The target is an anti-sigma factor antagonist from Oleidesulfovibrio, with this sequence: MTVWQSSISDNGALILEGEIDYSVAAQVRTALHRHIESSGGAVVLDMEKVSYIDSTGLALLIELRRKLQEQSREIRISAASVRVRQLFELTQIAPIFGLRKDRAD

The starting design is a 72-residue helical minibinder: SPSTFEEKEREFREYAEELREGGIEALPSTGFRLLSTFLEAASIARRAGDEAKARRLRRALVEVFKELISEL

Co-folded model of the target and the binder:
Amino acid sequence: MTVWQSSISDNGALILEGEIDYSVAAQVRTALHRHIESSGGAVVLDMEKVSYIDSTGLALLIELRRKLQEQSREIRISAASVRVRQLFELTQIAPIFGLRKDRAD
Amino acid sequence: SPSTFEEKEREFREYAEELREGGIEALPSTGFRLLSTFLEAASIARRAGDEAKARRLRRALVEVFKELISEL
Repeated sequence: MTVWQSSISDNGALILEGEIDYSVAAQVRTALHRHIESSGGAVVLDMEKVSYIDSTGLALLIELRRKLQEQSREIRISAASVRVRQLFELTQIAPIFGLRKDRAD
Repeated sequence: SPSTFEEKEREFREYAEELREGGIEALPSTGFRLLSTFLEAASIARRAGDEAKARRLRRALVEVFKELISEL
């Protein structure tokens, strides 16, 4: 299994760190669901310290978004690592998570 | 024989169809292969100086994810 962790920031954001791949998918799903159950309103994710993510991670994020939509709740990614931004740029899905480009071009 | 853009584009379209049929549940496996195959095909096209081929395949990739999400 890869090394990852989650925590809650001072303002209630769910912080994800480390490598999110197939080997930890069930653990990540459980943590996301626990956060939904223990919170209300919009869900804010901080992914600045996610060092690796792939299509497993995309699946988890899309699943989370759909579940929140069923509850009339929104999701936003407040920060993202270079790896996360690269995957989102490739698939053009950043807007559905409220993630803005942070580089001048 | 070496892989060509056309060979990788065919593989891409097969994975795209498989992902479309399998939905989000297929993302961990078929999605991984789709993305890897896209990157390889785009690299082949760019090394050959054919940015148009890379752009066309990129648009196809985006449409796959748009369909999966149903909001893009």

The binder meets the target with its second and third helices. From helix 2, Ile24, Leu27, Pro28 and Phe32 lie along the target stretch from Asp54 to Arg66. Binder Leu35, Phe38, Arg58 and Leu61 gather around target Leu90. Further along helix 3, Val62 meets target Gln92, Phe65 rests on target Leu58 and Thr91, and Ile69 reaches target Ile62, Ile93 and Ile96.

All structures and effects on binding here are computed, not measured, and reflect how a structure prediction model judges the interface. Each mutant is made from, and compared with, the best design so far, called the reference.

Problem. What does Phe32→Asn do in binder helix 2?

Solution. It gives a predicted gain. Phenylalanine leans on target Asp54 and has a backbone hydrogen bond to Ser55. Asparagine keeps both contacts and adds hydrogen bonds to Asp54 and Ser55. An amide can donate and accept such bonds, so it probably suits this polar spot better than a ring. This mutant becomes the reference.

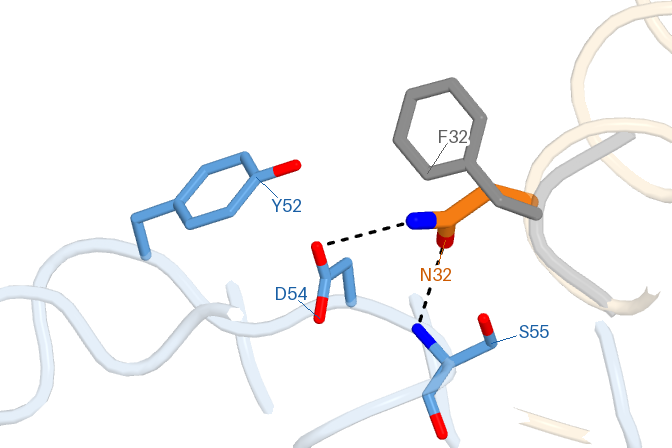
Phe32→Asn beside target Tyr52, Asp54 and Ser55, with the old side chain gray, the new one orange and target residues blue. In every panel, a dashed line is a polar contact in that particular model; the discussion ignores those that don't recur across predictions.

Problem. How does Leu27→Ile + Phe38→Tyr compare?

Solution. The modelled interface deteriorates. Isoleucine still touches target Ser55 and Ala59 but lacks leucine's contact with Leu58 and its backbone hydrogen bond to Ser55. Tyrosine meets target Leu90 as phenylalanine does, and binder Pro28 loses target Thr56. The altered fit at 27 may matter, but neither change is tested alone.

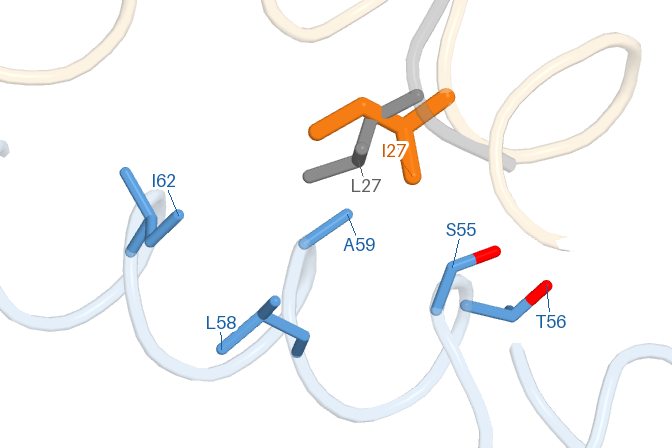
Leu27→Ile with target Ser55, Leu58 and Ala59.

Problem. What follows from Leu35→Ala?

Solution. The mutant is expected to be a much weaker binder. Leucine sits against target Leu90, which alanine's methyl group hardly reaches. A new salt bridge from binder Glu25 to target Arg66 does not compensate, suggesting that hydrophobic cover of Leu90 is important.

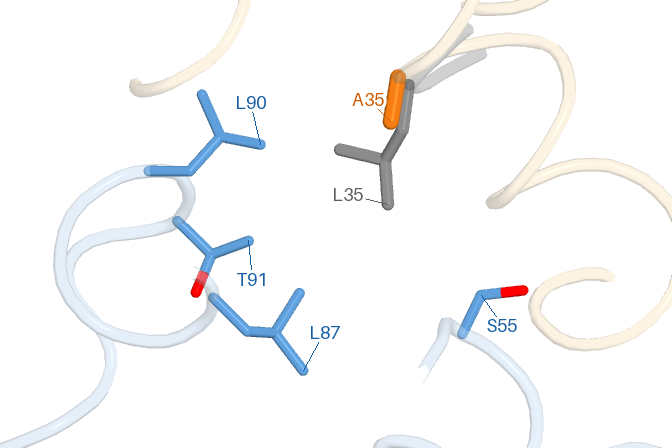
Leu35→Ala with target Leu87, Leu90 and Thr91.

Problem. What is the effect of Pro28→Val + Arg58→Glu?

Solution. Predicted binding is about the same, so the reference stays. Valine touches target Tyr22 in place of proline's Thr56 and Ala59. Glutamate gives up arginine's salt bridge to target Glu89, hydrogen bonds to the Glu89 and Leu90 backbone, and packing against Leu90. Binder Leu35 also loses Leu90. The contacts do not explain why this costs so little.

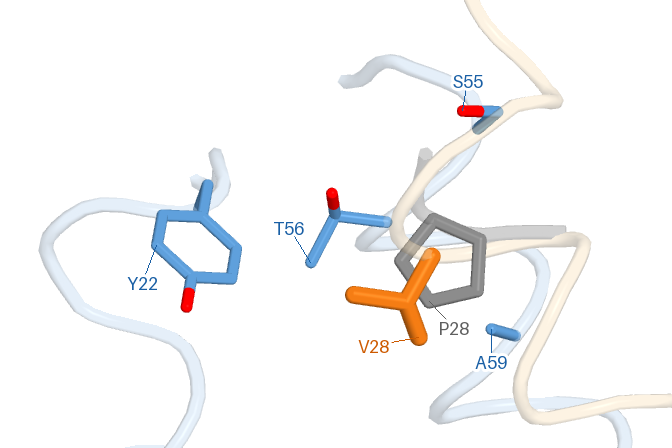
Pro28→Val with target Tyr22, Thr56 and Ala59.

Problem. How does Asn32→Tyr + Val62→Ser fare?

Solution. The result is a large predicted loss. Tyrosine retains only the backbone hydrogen bond to target Ser55, and binder Pro28 loses target Thr56. Serine, like valine, touches target Gln92. The missing asparagine bonds are a plausible cause, though serine may contribute.

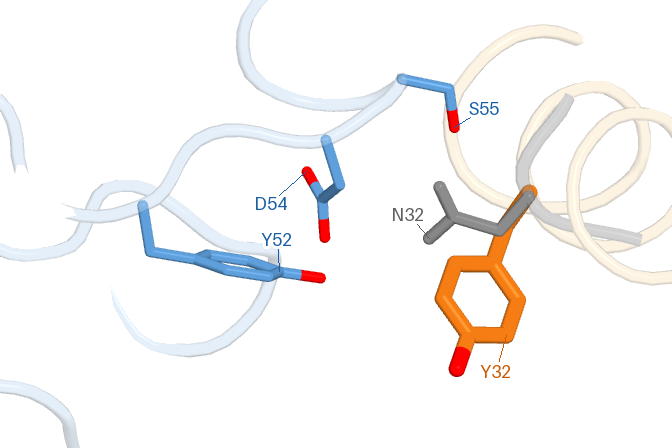
Asn32→Tyr with target Tyr52, Asp54 and Ser55.

Problem. What comes of Pro28→Lys + Ile69→Leu?

Solution. The modelled interaction is essentially unchanged, and the reference stands. Lysine keeps target Ala59, makes a backbone hydrogen bond to Thr56 and forms a salt bridge with Glu63, but approaches the like-charged Arg29. Binder Glu25 similarly nears target Glu63, so attraction and repulsion may cancel. Leucine keeps isoleucine's contacts with target Ile93 and Ile96 and adds Ile62.

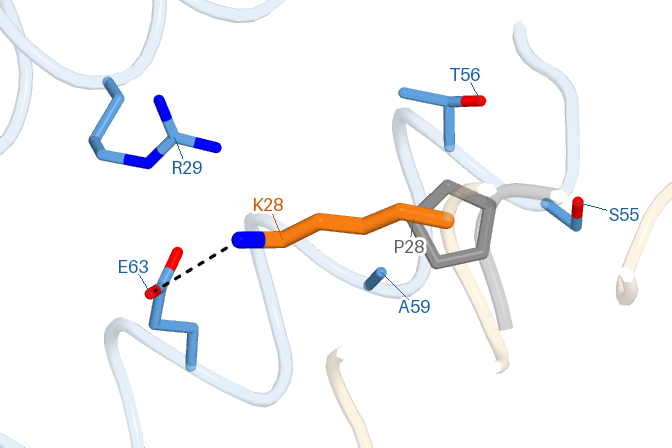
Pro28→Lys with target Arg29, Thr56, Ala59 and Glu63.

Problem. What happens with Asn32→Phe + Arg58→Glu?

Solution. The modelled interaction gets much weaker. Phenylalanine keeps only the backbone bond to target Ser55, and glutamate has no lasting contact with target Glu89 or Leu90. The first mutant already favors asparagine over phenylalanine, while Glu58 is tolerated alongside Val28. Position 32 therefore likely explains at least part of the loss.

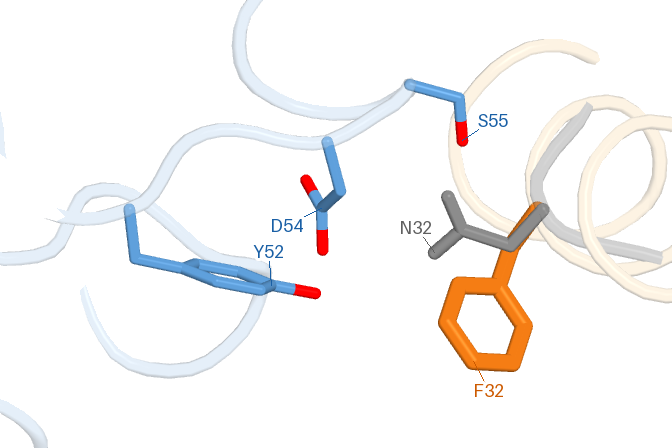
Asn32→Phe with target Tyr52, Asp54 and Ser55.

Problem. How does the interface respond to Gly31→Tyr + Leu72→Gln?

Solution. It deteriorates sharply in the model. Glycine only grazes target Ser55, whereas tyrosine contacts Ser55, Leu58 and Leu87 and hydrogen-bonds to the Leu87 backbone. However, binder Asn32 loses target Asp54, and binder Leu27 loses its bond to Ser55, perhaps because the ring crowds them. At the binder's tail, glutamine gives up leucine's packing against target Ile62 and most of that against Arg66. New contacts from binder Ile24 to target Glu63 and binder Glu71 to target Arg66 do not rescue the pair.

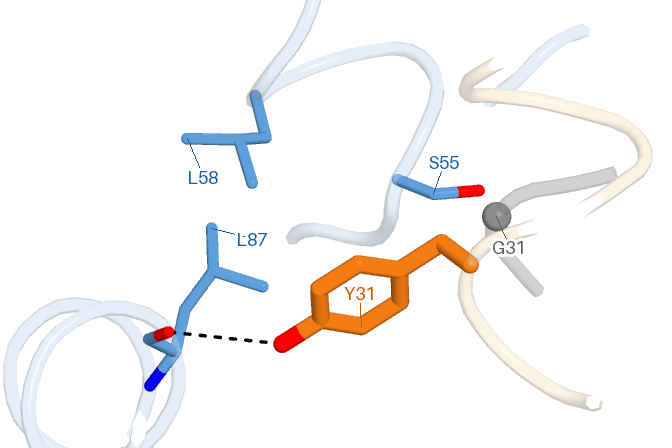
Gly31→Tyr with target Ser55, Leu58 and Leu87.

Problem. What does Gly31→Val + Asn32→Tyr do?

Solution. A large loss is predicted, and the model cannot place the binder reliably, so new contacts are unknown. The pair adds bulk beside target Ser55 and removes the amide that bonds to Asp54 and Ser55. Either could be harmful.

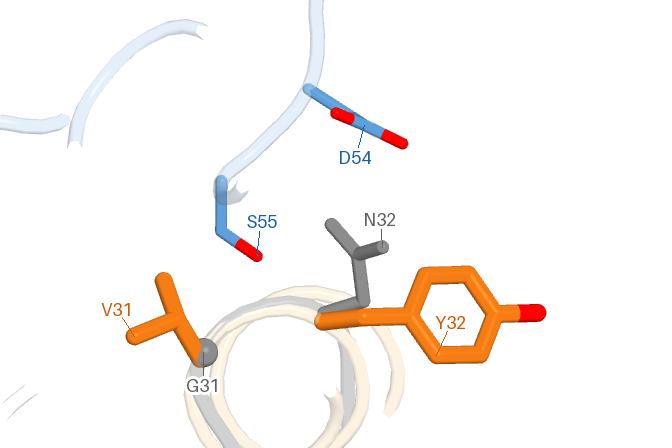
Gly31→Val + Asn32→Tyr laid onto the reference pose, with target Asp54 and Ser55.

Problem. What is the outcome of Ile24→Gln + Phe65→Gln?

Solution. This is expected to be a far weaker binder, with no dependable docking arrangement. In the reference, Ile24 covers target Ala59 and Ile62, while Phe65 covers target Leu58 and Thr91. Polar amides probably match these largely nonpolar surfaces poorly.

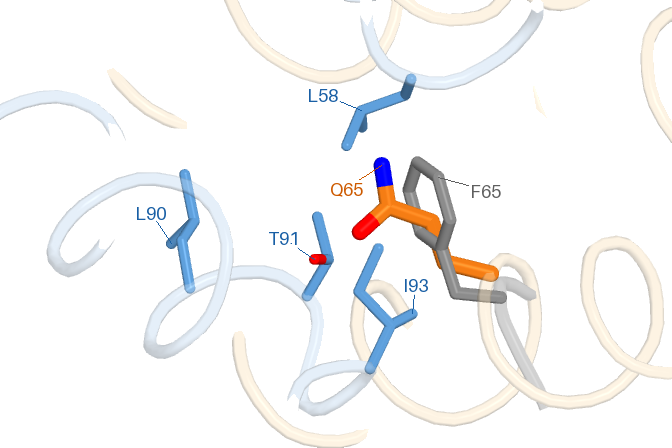
Phe65→Gln laid onto the reference pose, with target Leu58, Thr91 and Ile93.

Problem. Where does Leu27→Thr + Leu72→Glu lead?

Solution. It leads to a steep predicted loss and an uncertain pose. The reference leucines contact target Ser55, Leu58 and Ala59 from position 27, and target Ile62 and Arg66 from position 72. Both replacements offer less hydrophobic surface, a possible cause, but their shares cannot be separated.

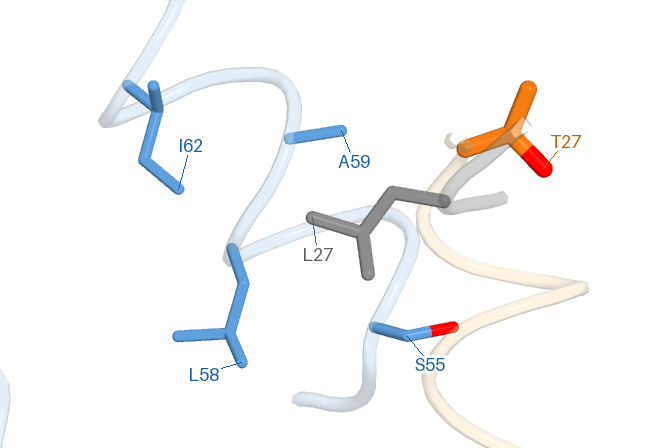
Leu27→Thr laid onto the reference pose, with target Ser55, Leu58 and Ala59.

Problem. What about Leu27→Tyr + Phe65→Tyr?

Solution. The modelled interface deteriorates greatly. Tyr27 holds none of leucine's contacts with target Ser55, Leu58 and Ala59, and binder Pro28 loses target Thr56. Tyr65 preserves the ring's contacts with target Leu58 and Thr91. Position 27 seems to need leucine's shape, although the added hydroxyl at 65 could also cost something.

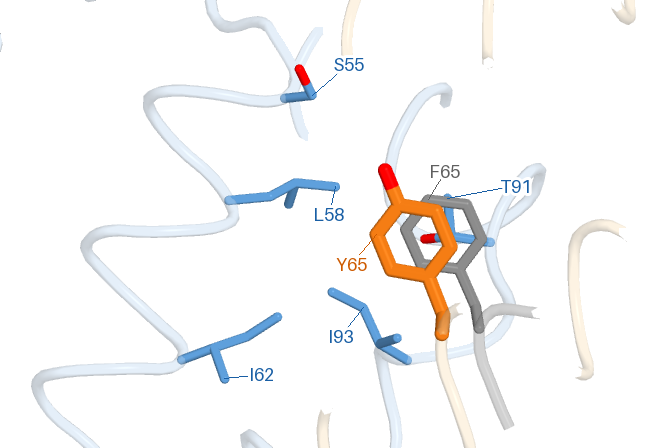
Phe65→Tyr with target Leu58, Thr91 and Ile93.

Problem. What results from Leu19→Val + Leu57→Val, in binder helices 1 and 3?

Solution. The modelled interaction gets stronger, and both changes enter the reference. Neither position has a stable target contact before or after. Elsewhere, binder Leu39 gains target Leu90 while binder Pro28 loses target Thr56. The smaller side chains may let the helices settle differently, but that is an inference.

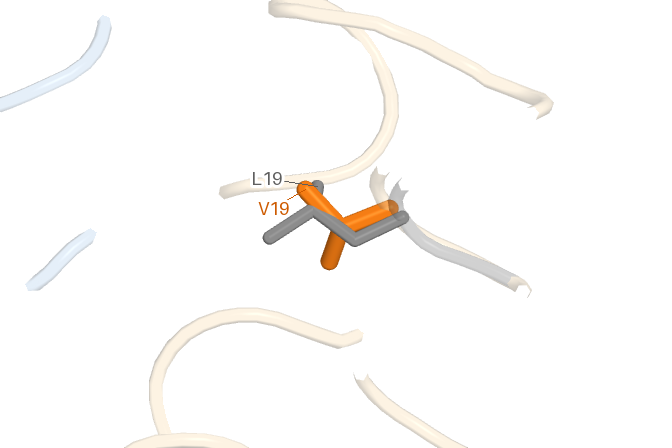
Leu19→Val, with no target residue near enough to draw.

Problem. How does Ile24→Gln + Phe65→Lys perform?

Solution. The predicted loss is large, and the binder's placement is unreliable. The pair removes hydrophobic groups from target Ala59 and Ile62 at position 24, and from target Leu58, Thr91 and Ile93 at 65. Burying lysine's charge is probably costly, but Gln24 appears in both mutants of this kind, so position 65 cannot be singled out.

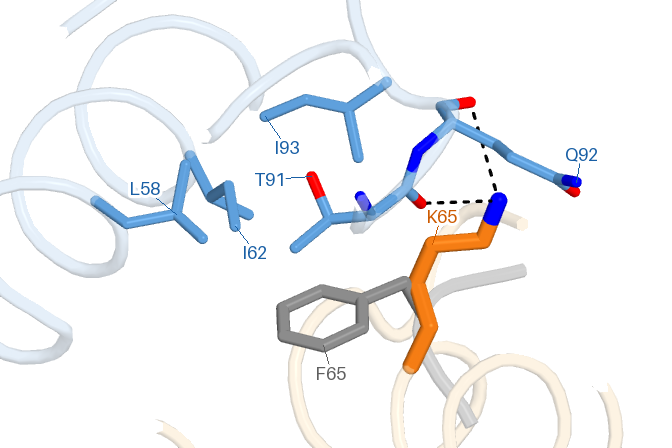
Phe65→Lys with target Leu58, Thr91 and Ile93.

Problem. What do we get from Ile24→Val + Glu25→Ala?

Solution. The modelled interface improves, making this the new reference. Valine keeps target Ala59 and Ile62 and adds Glu63, while binder Leu27 picks up target Leu58. Neither residue at 25 contacts the target consistently. A smaller hydrophobe may seat helix 2 better, or removing a negative charge near target Glu63 may help.

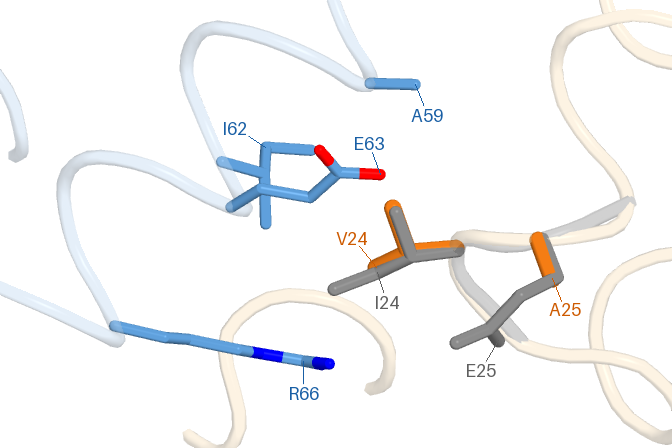
Ile24→Val + Glu25→Ala with target Ala59, Ile62, Glu63 and Arg66.

Problem. What does Val62→Tyr do in binder helix 3?

Solution. The mutant is expected to be a weaker binder and is not kept. Both side chains touch target Gln92. Binder Ile69 and Leu72 gain target Ile93 and Ile62, respectively, but binder Leu27 loses target Leu58, and binder Arg58 loses its hydrogen bonds to the target's Glu89 and Leu90 backbone. The larger ring may shift the binder's seating.

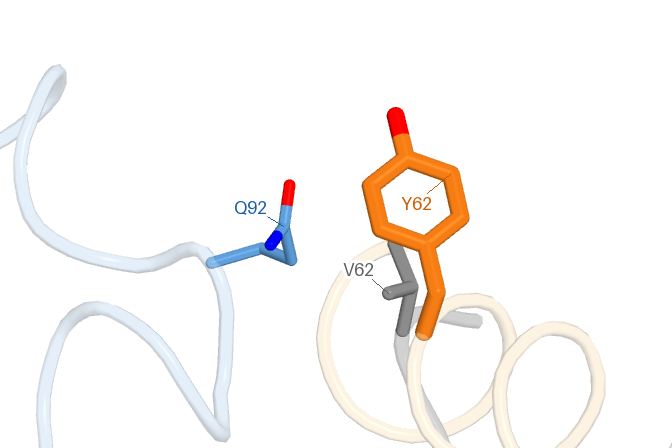
Val62→Tyr with target Gln92.

The best design overall carries Leu19→Val + Ile24→Val + Glu25→Ala + Phe32→Asn + Leu57→Val. It has a confidently modelled interface and is expected to be a much stronger binder than the start.

Its sequence is: SPSTFEEKEREFREYAEEVREGGVAALPSTGNRLLSTFLEAASIARRAGDEAKARRVRRALVEVFKELISEL

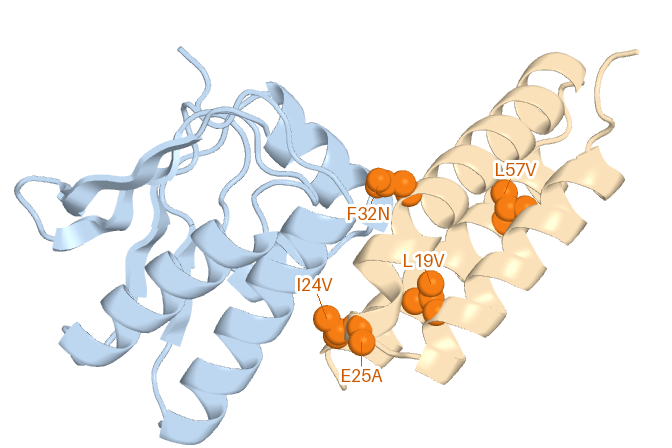
The final complex, target pale blue and binder pale orange, with side chains that differ from the start as orange spheres.

For this target, the predictions favor hydrophobic cover around a polar anchor. The anchor is binder Asn32, hydrogen-bonded to target Asp54 and Ser55. Target Leu90 calls for a full-sized hydrophobe at binder position 35, supported by Phe38, Leu39 and Leu61. Binder Val24, Leu27, Phe65 and Ile69 cover the nonpolar surface formed by target Leu58, Ala59, Ile62, Ile93 and Ile96. Binder positions 28 and 58 appear more forgiving, and valines at 19 and 57 are favored together despite lying off the interface.

The predictions disfavor phenylalanine at binder position 32, alanine at 35 and tyrosine at 62. On the less certain evidence of paired changes, they also argue against tyrosine at 32, enlarging Gly31, replacing Leu27, and putting polar or charged side chains at 24, 65 or 72.